# Designing a minibinder against toxin YoeB

The target was toxin YoeB from Candidatus Kaiserbacteria.

Target sequence: MIIGYDRTFEKKYAKLSQKVREQFKKRRDLFIQDPYHPLLYNHALHEPYAGCRCISVTGDYRAIFYHVSDSIVRFINIGTHHELFGT

Starting minibinder: SRRAALTELLADTYRQDFGPPSAEILRALADVVDAVARRAERRGRLEVRRDVRRIVRRVFERHGLSEAAIRAGQDLSVRFFVDPLGEDVWRNQ

Backbone model:
């Protein structure tokens, strides 16, 4: 599996705490081995992220991605549930 | 193949930043992936990351692309091959 990151993800990732960045790497590595591992809570999103999916990074942080193809994923955003979804 | 998959991801990255690439830019992006792959086979990943801008310029010039396209391709390719998360997109397998 090949994973890419867009500019929005990169900028937000760089501003995260070291703890959240390391946790994202662990969840990404788990995603590579088993994309539907229960800990990821991998699920489809609706508008404004229709066509995207989400995984849990921490209790509050989420990462948003889409499939470029079956073996290629692009992460497009990361943040707290409130930052991403406005609740 | 890994080169084909990397080319598809690089083209998708271009599309997100600049809109759909022209046919000539698509061919140039594929040639960049090939050139980076050959360099990684000879020299190792760290040197490939240092050389990315030079490779992109040579390839894009060979395709007759403008200086603006060369600079956009260089910036895109540095971000793509020099992972901001501290990982090398190009891995030994």
């Amino acid at each position: 599996m090949i994973i890419g990151y867009d500019r929005t993800f990169e900028k937000k990732y760089a501003k995260l705490s070291q703890k959240v960045r390391e946790q994202f790497k662990k969840r990404r590595d788990l995603f590579i081995q088993d994309p539907y591992h229960p800990l990821l809570y991998n699920h489809a999103l609706h508008e404004p992220y229709a066509g995207c999916r989400c995984i849990s990074v921490t209790g509050d942080y989420r990462a948003i991605f889409y499939h470029v193809s079956d073996s290629i994923v692009r992460f497009i955003n990361i943040g707290t549930h409130h930052e991403l979804f406005g609740t | 193949s890994r080169r084909a998959a990397l080319t598809e991801l690089l083209a998708d990255t271009y599309r997100q930043d600049f809109g759909p690439p022209s046919a000539e830019i698509l061919r140039a992006l594929a040639d960049v992936v090939d050139a980076v792959a050959r360099r990684a086979e000879r020299r190792g990943r760290l040197e490939v990351r240092r050389d990315v801008r030079r490779i992109v310029r040579r390839v894009f010039e060979r395709h007759g692309l403008s200086e603006a396209a060369i600079r956009a391709g260089q910036d895109l390719s540095v971000r793509f091959f020099v992972d901001p998360l501290g990982e090398d997109v190009w891995r030994n397998q």

Every structure described here, and every gain, loss or lack of change, was estimated by computation rather than measured.

## 1. L6I, D12H and D83W

The first step combined L6I, D12H and D83W, and predicted affinity was higher than for the starting design. In binder helix 1, I6 rested against target I2, as leucine had. H12 kept the aspartate's hydrogen bond to target Y66 and its contact with V68, but exchanged a salt bridge to target R74 for packing against Y66. Binder loop residue 83 went from grazing target Y5 to having no stable partner.

The pose also shifted: binder R2 and L9 reached target I2, and at target R74, binder D17 formed a salt bridge while binder T13 lost its packing. No single mutation could be credited, and all three entered the running best.

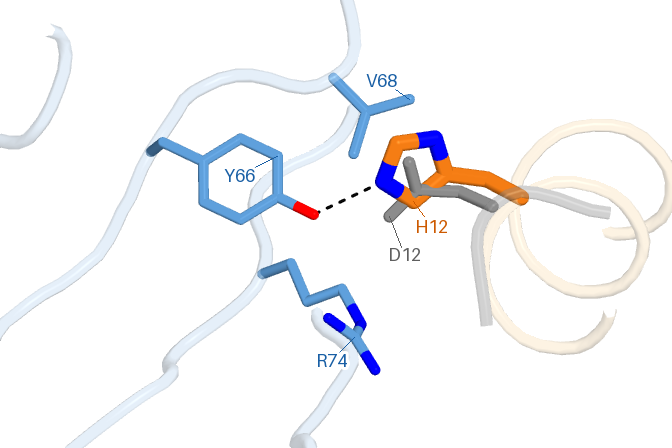
D12H beside target Y66, V68 and R74, with the old side chain in gray, the new one in orange and target residues in blue. Dashes in these pictures mark polar contacts in a single prediction; the description keeps to bonds found in a majority of the models.

## 2. D17E

With D17E, the design was predicted to bind much more tightly. The aspartate in helix 1 had paired with target R74, whereas glutamate formed salt bridges with both target R7 and R74. The charge was unchanged, so the extra methylene probably helped by bringing the carboxylate within better reach of these arginines. This became the running best.

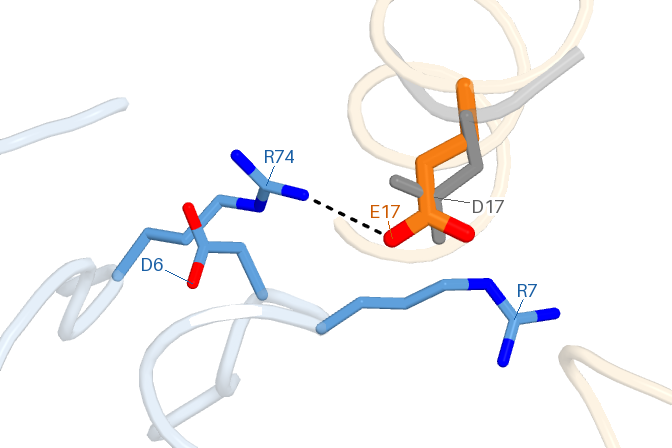
D17E with target D6, R7 and R74.

## 3. E8A

E8A ranked far worse than the running best and was dropped. Glutamate in helix 1 had lain against target I72, which alanine hardly reached, and the hydrogen bond from binder E87 to target Y13 also disappeared. A charged residue can pack through the hydrocarbon part of its side chain, and losing that surface may have contributed.

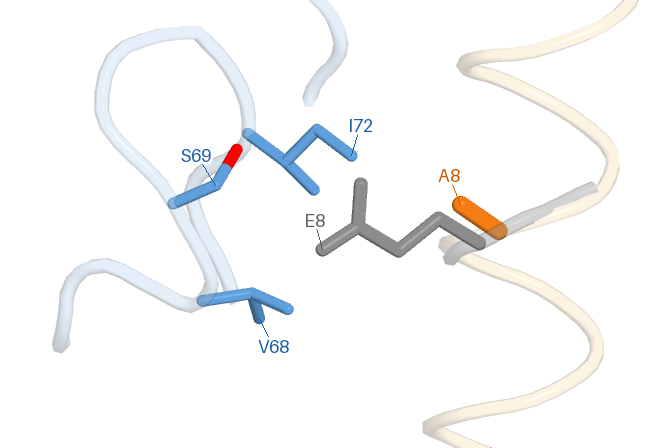
E8A with target V68, S69 and I72.

## 4. E8I and E17D

Predicted affinity was much lower with E8I and E17D, and neither was kept. Isoleucine preserved the packing on target I72, but the shorter D17 only brushed target R7 and R74, where glutamate had made salt bridges. This agreed with the importance of reach inferred in step 2, although isoleucine may have carried its own cost.

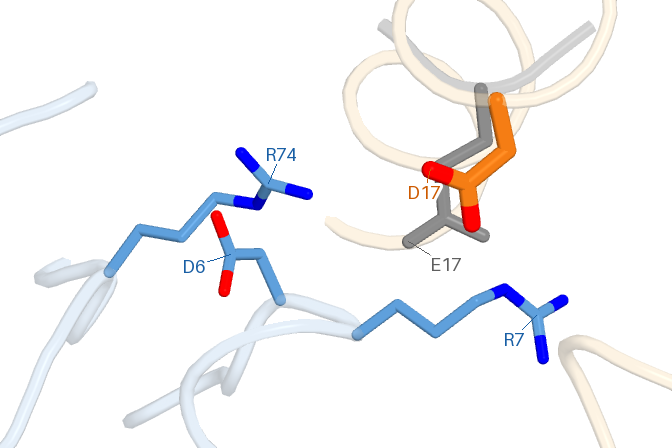
E17D with target D6, R7 and R74.

## 5. E17D and E87T

Pairing E17D with E87T gave a design that ranked worse, so the running best stood. Binder D17 again fell short of salt bridges with target R7 and R74. In the binder loop, E87 had packed and hydrogen-bonded with target Y13 and paired with target K25; the short, neutral threonine held no lasting contact. The decline was smaller than in step 4, hinting that E8I had been harmful there.

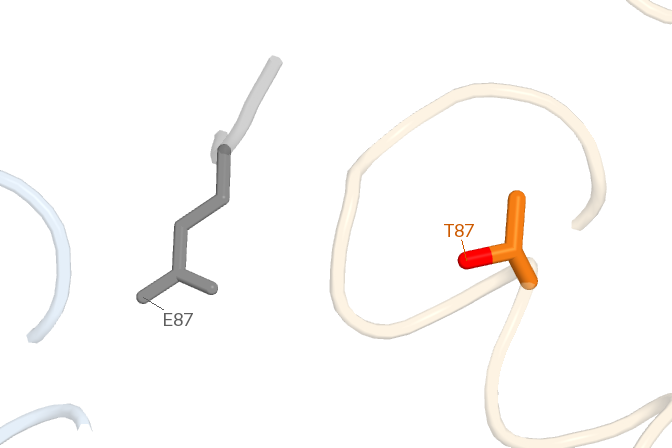
E87T, with the old binder laid onto the new pose and no target residue near enough to draw.

## 6. F80M

F80M left predicted affinity about the same and was not adopted. Phenylalanine in helix 4 had packed against target I2, while methionine found no steady partner. Binder L9 also lost target I2, and binder R79 and E87 lost their hydrogen bonds to target Y5 and Y13, respectively. Binder R91 gained a salt bridge to target D29 but approached the like-charged target R28. These contacts did not readily explain the neutral result.

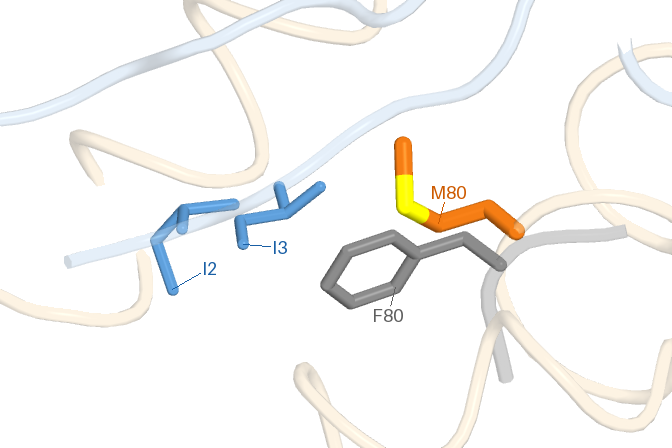
F80M with target I2 and I3.

## 7. A5D and F18Y

The variant carrying A5D and F18Y was predicted to bind more tightly and became the running best. In helix 1, D5 retained alanine's packing on target I72 and added a hydrogen bond to target S71, whose hydroxyl is a natural partner for a carboxylate. Binder residue 18 only skimmed target R7, before and after. The new hydrogen bond was the more visible explanation, but neither mutation was tested alone.

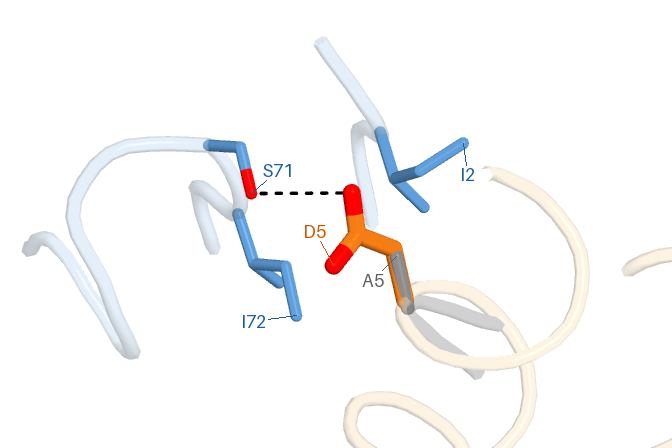
A5D with target I2, S71 and I72.

## 8. H12D

The reversion H12D ranked worse, and histidine stayed. Aspartate kept the hydrogen bond to target Y66 and the contact with V68, and restored the salt bridge to target R74. Binder T13 also regained its hold on R74, and binder E8 reached target V68. Yet the packing against Y66 was gone, suggesting that a ring beside this tyrosine was worth more than the recovered contacts.

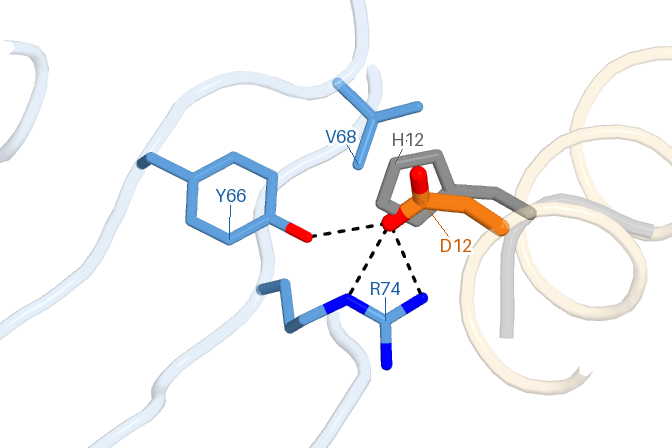
H12D with target Y66, V68 and R74.

## 9. E8T, T13Y and L85Y

Together, E8T, T13Y and L85Y made predicted affinity much lower and were discarded. The binder could not be placed reliably, so its new contacts were unknown. Previously, binder E8 had packed on target I72, binder T13 had grazed target R74, and binder loop residue L85 had nestled among target Y5, F9, Y13 and F24. Tyrosine may have been too large or polar for that aromatic cluster, but its effect could not be separated from the others.

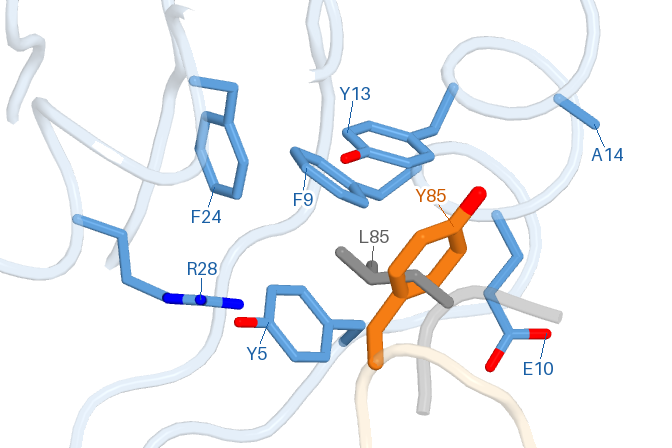
L85Y with target Y5, F9, E10, Y13, A14, F24 and R28.

## 10. D5Y and E8S

With D5Y and E8S, the binder was predicted to bind far more weakly, leaving the running best unchanged. Both original residues had contacted target I72, and D5 had hydrogen-bonded to target S71. No trustworthy pose emerged. Replacing neighbouring acids on helix 1 with a bulky ring and a small alcohol plausibly spoiled the fit around I72.

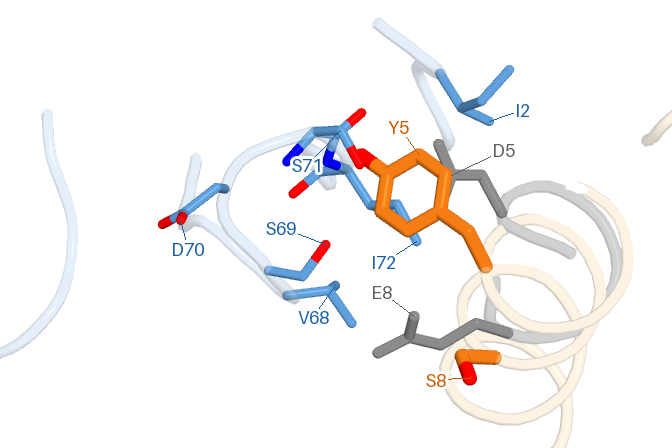
D5Y and E8S, with the variant laid onto the earlier design's pose, beside target I2, V68, S69, D70, S71 and I72.

## 11. E8L, L9V and R79W

The combination of E8L, L9V and R79W ranked far worse and was set aside. In the running best, binder E8 had touched target I72, and binder L9 had covered target I2, G4 and I72. From helix 4, R79 had hydrogen-bonded to the backbone of target Y5, formed a salt bridge with target E10, and packed against E10 and the like-charged target R7. Tryptophan could not supply that salt bridge, and valine had less reach than leucine, but the variant's pose was too uncertain to show what mattered.

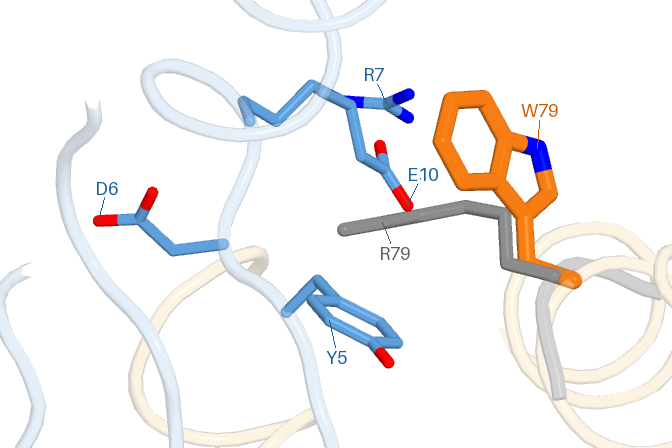
R79W, with the variant superimposed on the earlier design's pose, beside target Y5, D6, R7 and E10.

## 12. R79K and L85W

Predicted affinity was far lower after R79K and L85W, so neither was carried forward. Lysine remained near the positive charge of target R7 but lost arginine's packing, its backbone hydrogen bond to target Y5 and its salt bridge to target E10. Charge alone apparently did not reproduce those contacts.

Binder W85 still touched target Y5, F9 and Y13, but met E10 in place of F24, suggesting that the larger ring sat differently in the cluster. A new salt bridge from binder D88 to target R28 did not compensate, and either mutation could have driven the decline.

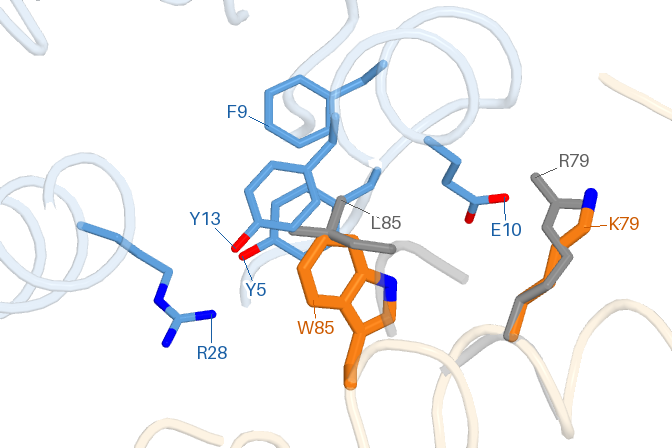
L85W and R79K, with the old binder laid onto the new pose, beside target Y5, F9, E10, Y13 and R28.

## 13. L9Q

The L9Q variant was predicted to bind much more weakly and was rejected. Glutamine contacted the same target residues as leucine, I2, G4 and I72, but put a polar amide on a largely nonpolar strand surface, probably at a cost in desolvation. Elsewhere, binder T13 engaged target R74 as binder Q16 let go, and binder R79 lost its hydrogen bond to target Y5 and its packing on target R7.

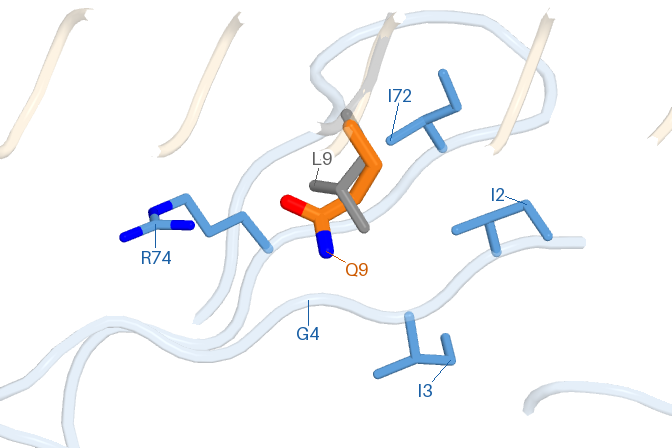
L9Q with target I2, I3, G4, I72 and R74.

## 14. D5P, L9F and E87Q

A design with D5P, L9F and E87Q ranked far worse and was not kept. Proline, which tends to disturb helices, lost the hydrogen bond to target S71 and only brushed target I2, S71 and I72. Phenylalanine retained leucine's packing partners, while neutral Q87 gave up the links to target Y13 and K25. Binder R2 also left target I2, and binder D88 paired with target R28. The lost polar contacts offered a possible explanation, leaving the effect of phenylalanine unresolved.

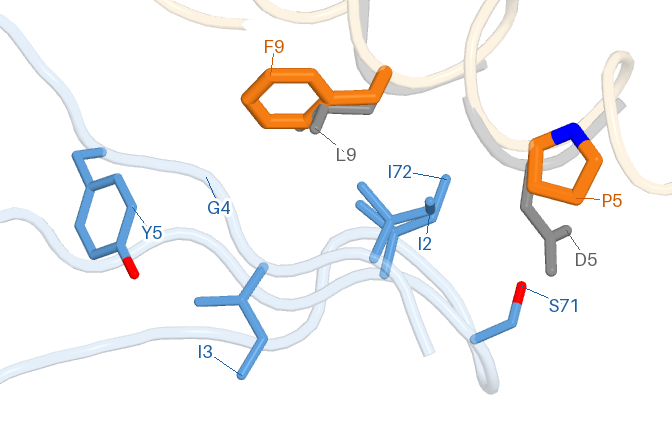
L9F and D5P with target I2, I3, G4, Y5, S71 and I72.

## 15. L9V, Y18D and R79Y

L9V, Y18D and R79Y gave much lower predicted affinity, and the running best remained. There was no dependable model of the new interface. Binder Y18 had scarcely touched target R7, whereas binder L9 had packed on the target strands and binder R79 had engaged target Y5, R7 and E10. As in step 11, shortening residue 9 and making residue 79 aromatic were plausible causes, though neither was isolated.

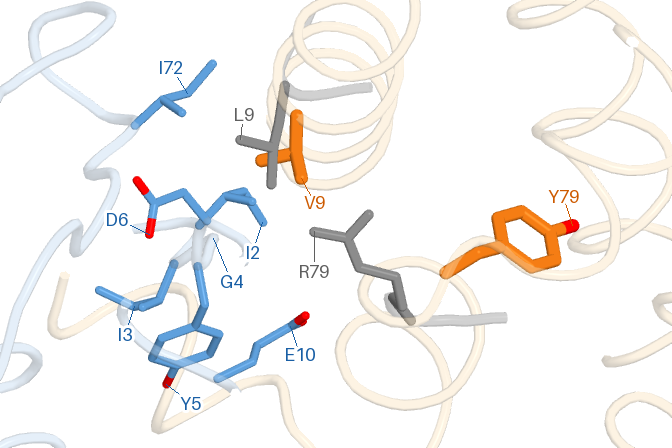
R79Y and L9V, with the variant laid onto the earlier design's pose, beside target I2, I3, G4, Y5, D6, E10 and I72.

## 16. D5E and E17L

After D5E and E17L, the design was predicted to bind far more weakly, and both were dropped. Its placement on the target was uncertain. Leucine could not replace the salt bridge that binder E17 made with target R74 in the running best. The longer acid at binder position 5 may also have been less suited to hydrogen bonding with target S71.

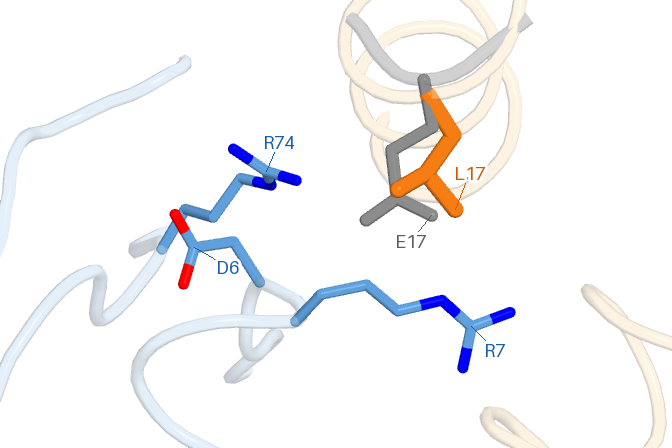
E17L, with the variant superimposed on the earlier design's pose, beside target D6, R7 and R74.

## 17. E8W, L9M and R79S

The variant with E8W, L9M and R79S ranked far worse and was discarded. It yielded no reliable pose. Binder E8 and L9 had shared target I72, so changing both may have disrupted that packing. Serine, meanwhile, lacked the length and charge with which binder R79 had reached target Y5 and E10.

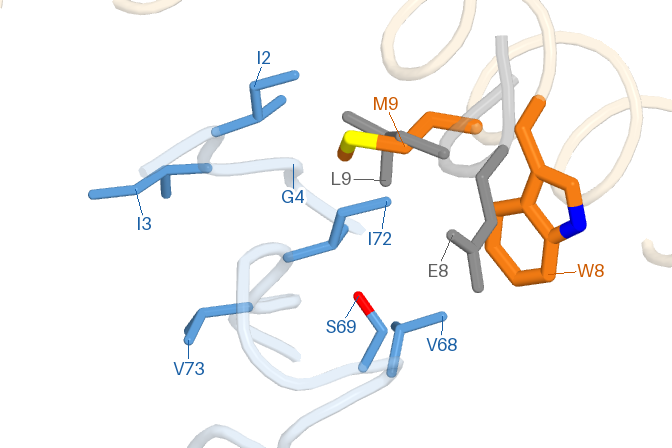
L9M and E8W with target I2, I3, G4, V68, S69, I72 and V73.

## 18. L9N

Predicted affinity was much lower with L9N, and leucine was retained. Asparagine still touched target I2 and I72 but no longer G4; the pose moved, and binder Q16 lost its packing on target R74. Together with L9Q, this suggested that the patch was poorly served by a polar amide of either length.

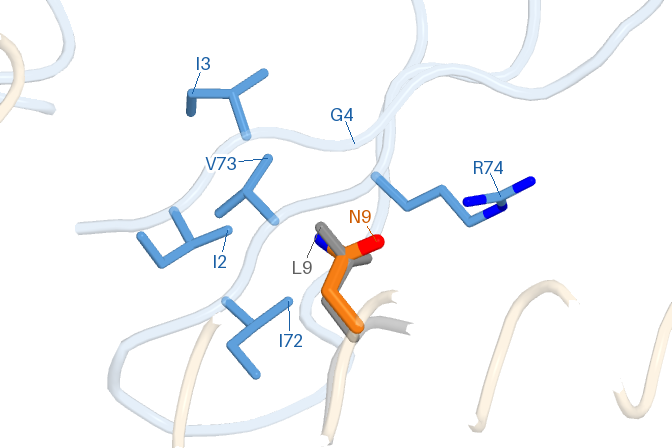
L9N with target I2, I3, G4, I72, V73 and R74.

## The final design and what the target favored

The best design overall came from step 7. It carried A5D, L6I, D12H, D17E, F18Y and D83W, ranked far better than the start, and had a confidently predicted interface.

Final sequence: SRRADITELLAHTYRQEYGPPSAEILRALADVVDAVARRAERRGRLEVRRDVRRIVRRVFERHGLSEAAIRAGQDLSVRFFVWPLGEDVWRNQ

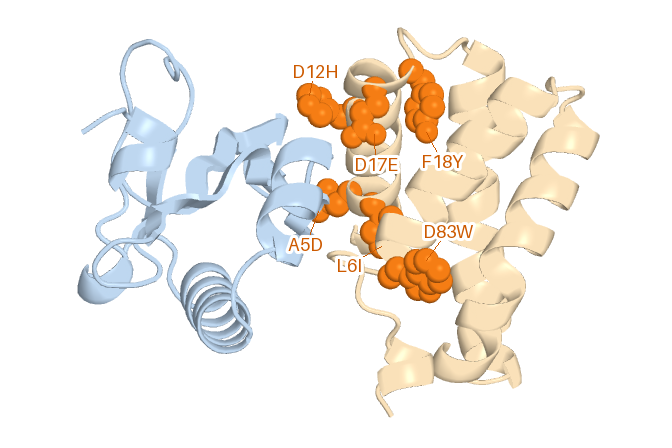
The whole final complex, with the target in pale blue, the binder in pale orange and side chains that differ from the start as orange spheres.

The clearest preferences lay on binder helix 1, where mutations had been tested singly. The predictions favored nonpolar leucine at 9 against target I2, G4 and I72, histidine over aspartate at 12 against target Y66, and glutamate over aspartate at 17 near target R74 and R7. They also favored glutamate at 8 beside target I72: every variant replacing it ranked far worse, although only alanine was tried alone.

Evidence from combined mutations was less direct. It favored binder aspartate at 5 for target S71, arginine at 79 for target E10 and the Y5 backbone, leucine at 85 for the target's aromatic cluster, and glutamate at 87 for target Y13 and K25. Binder position 80 tolerated methionine.

The predictions argued against polar amides at binder position 9 and against shortening the acids at 8 and 17. More tentatively, they disfavored large rings at 85, neutral residues at 87, and replacing R79, even with lysine.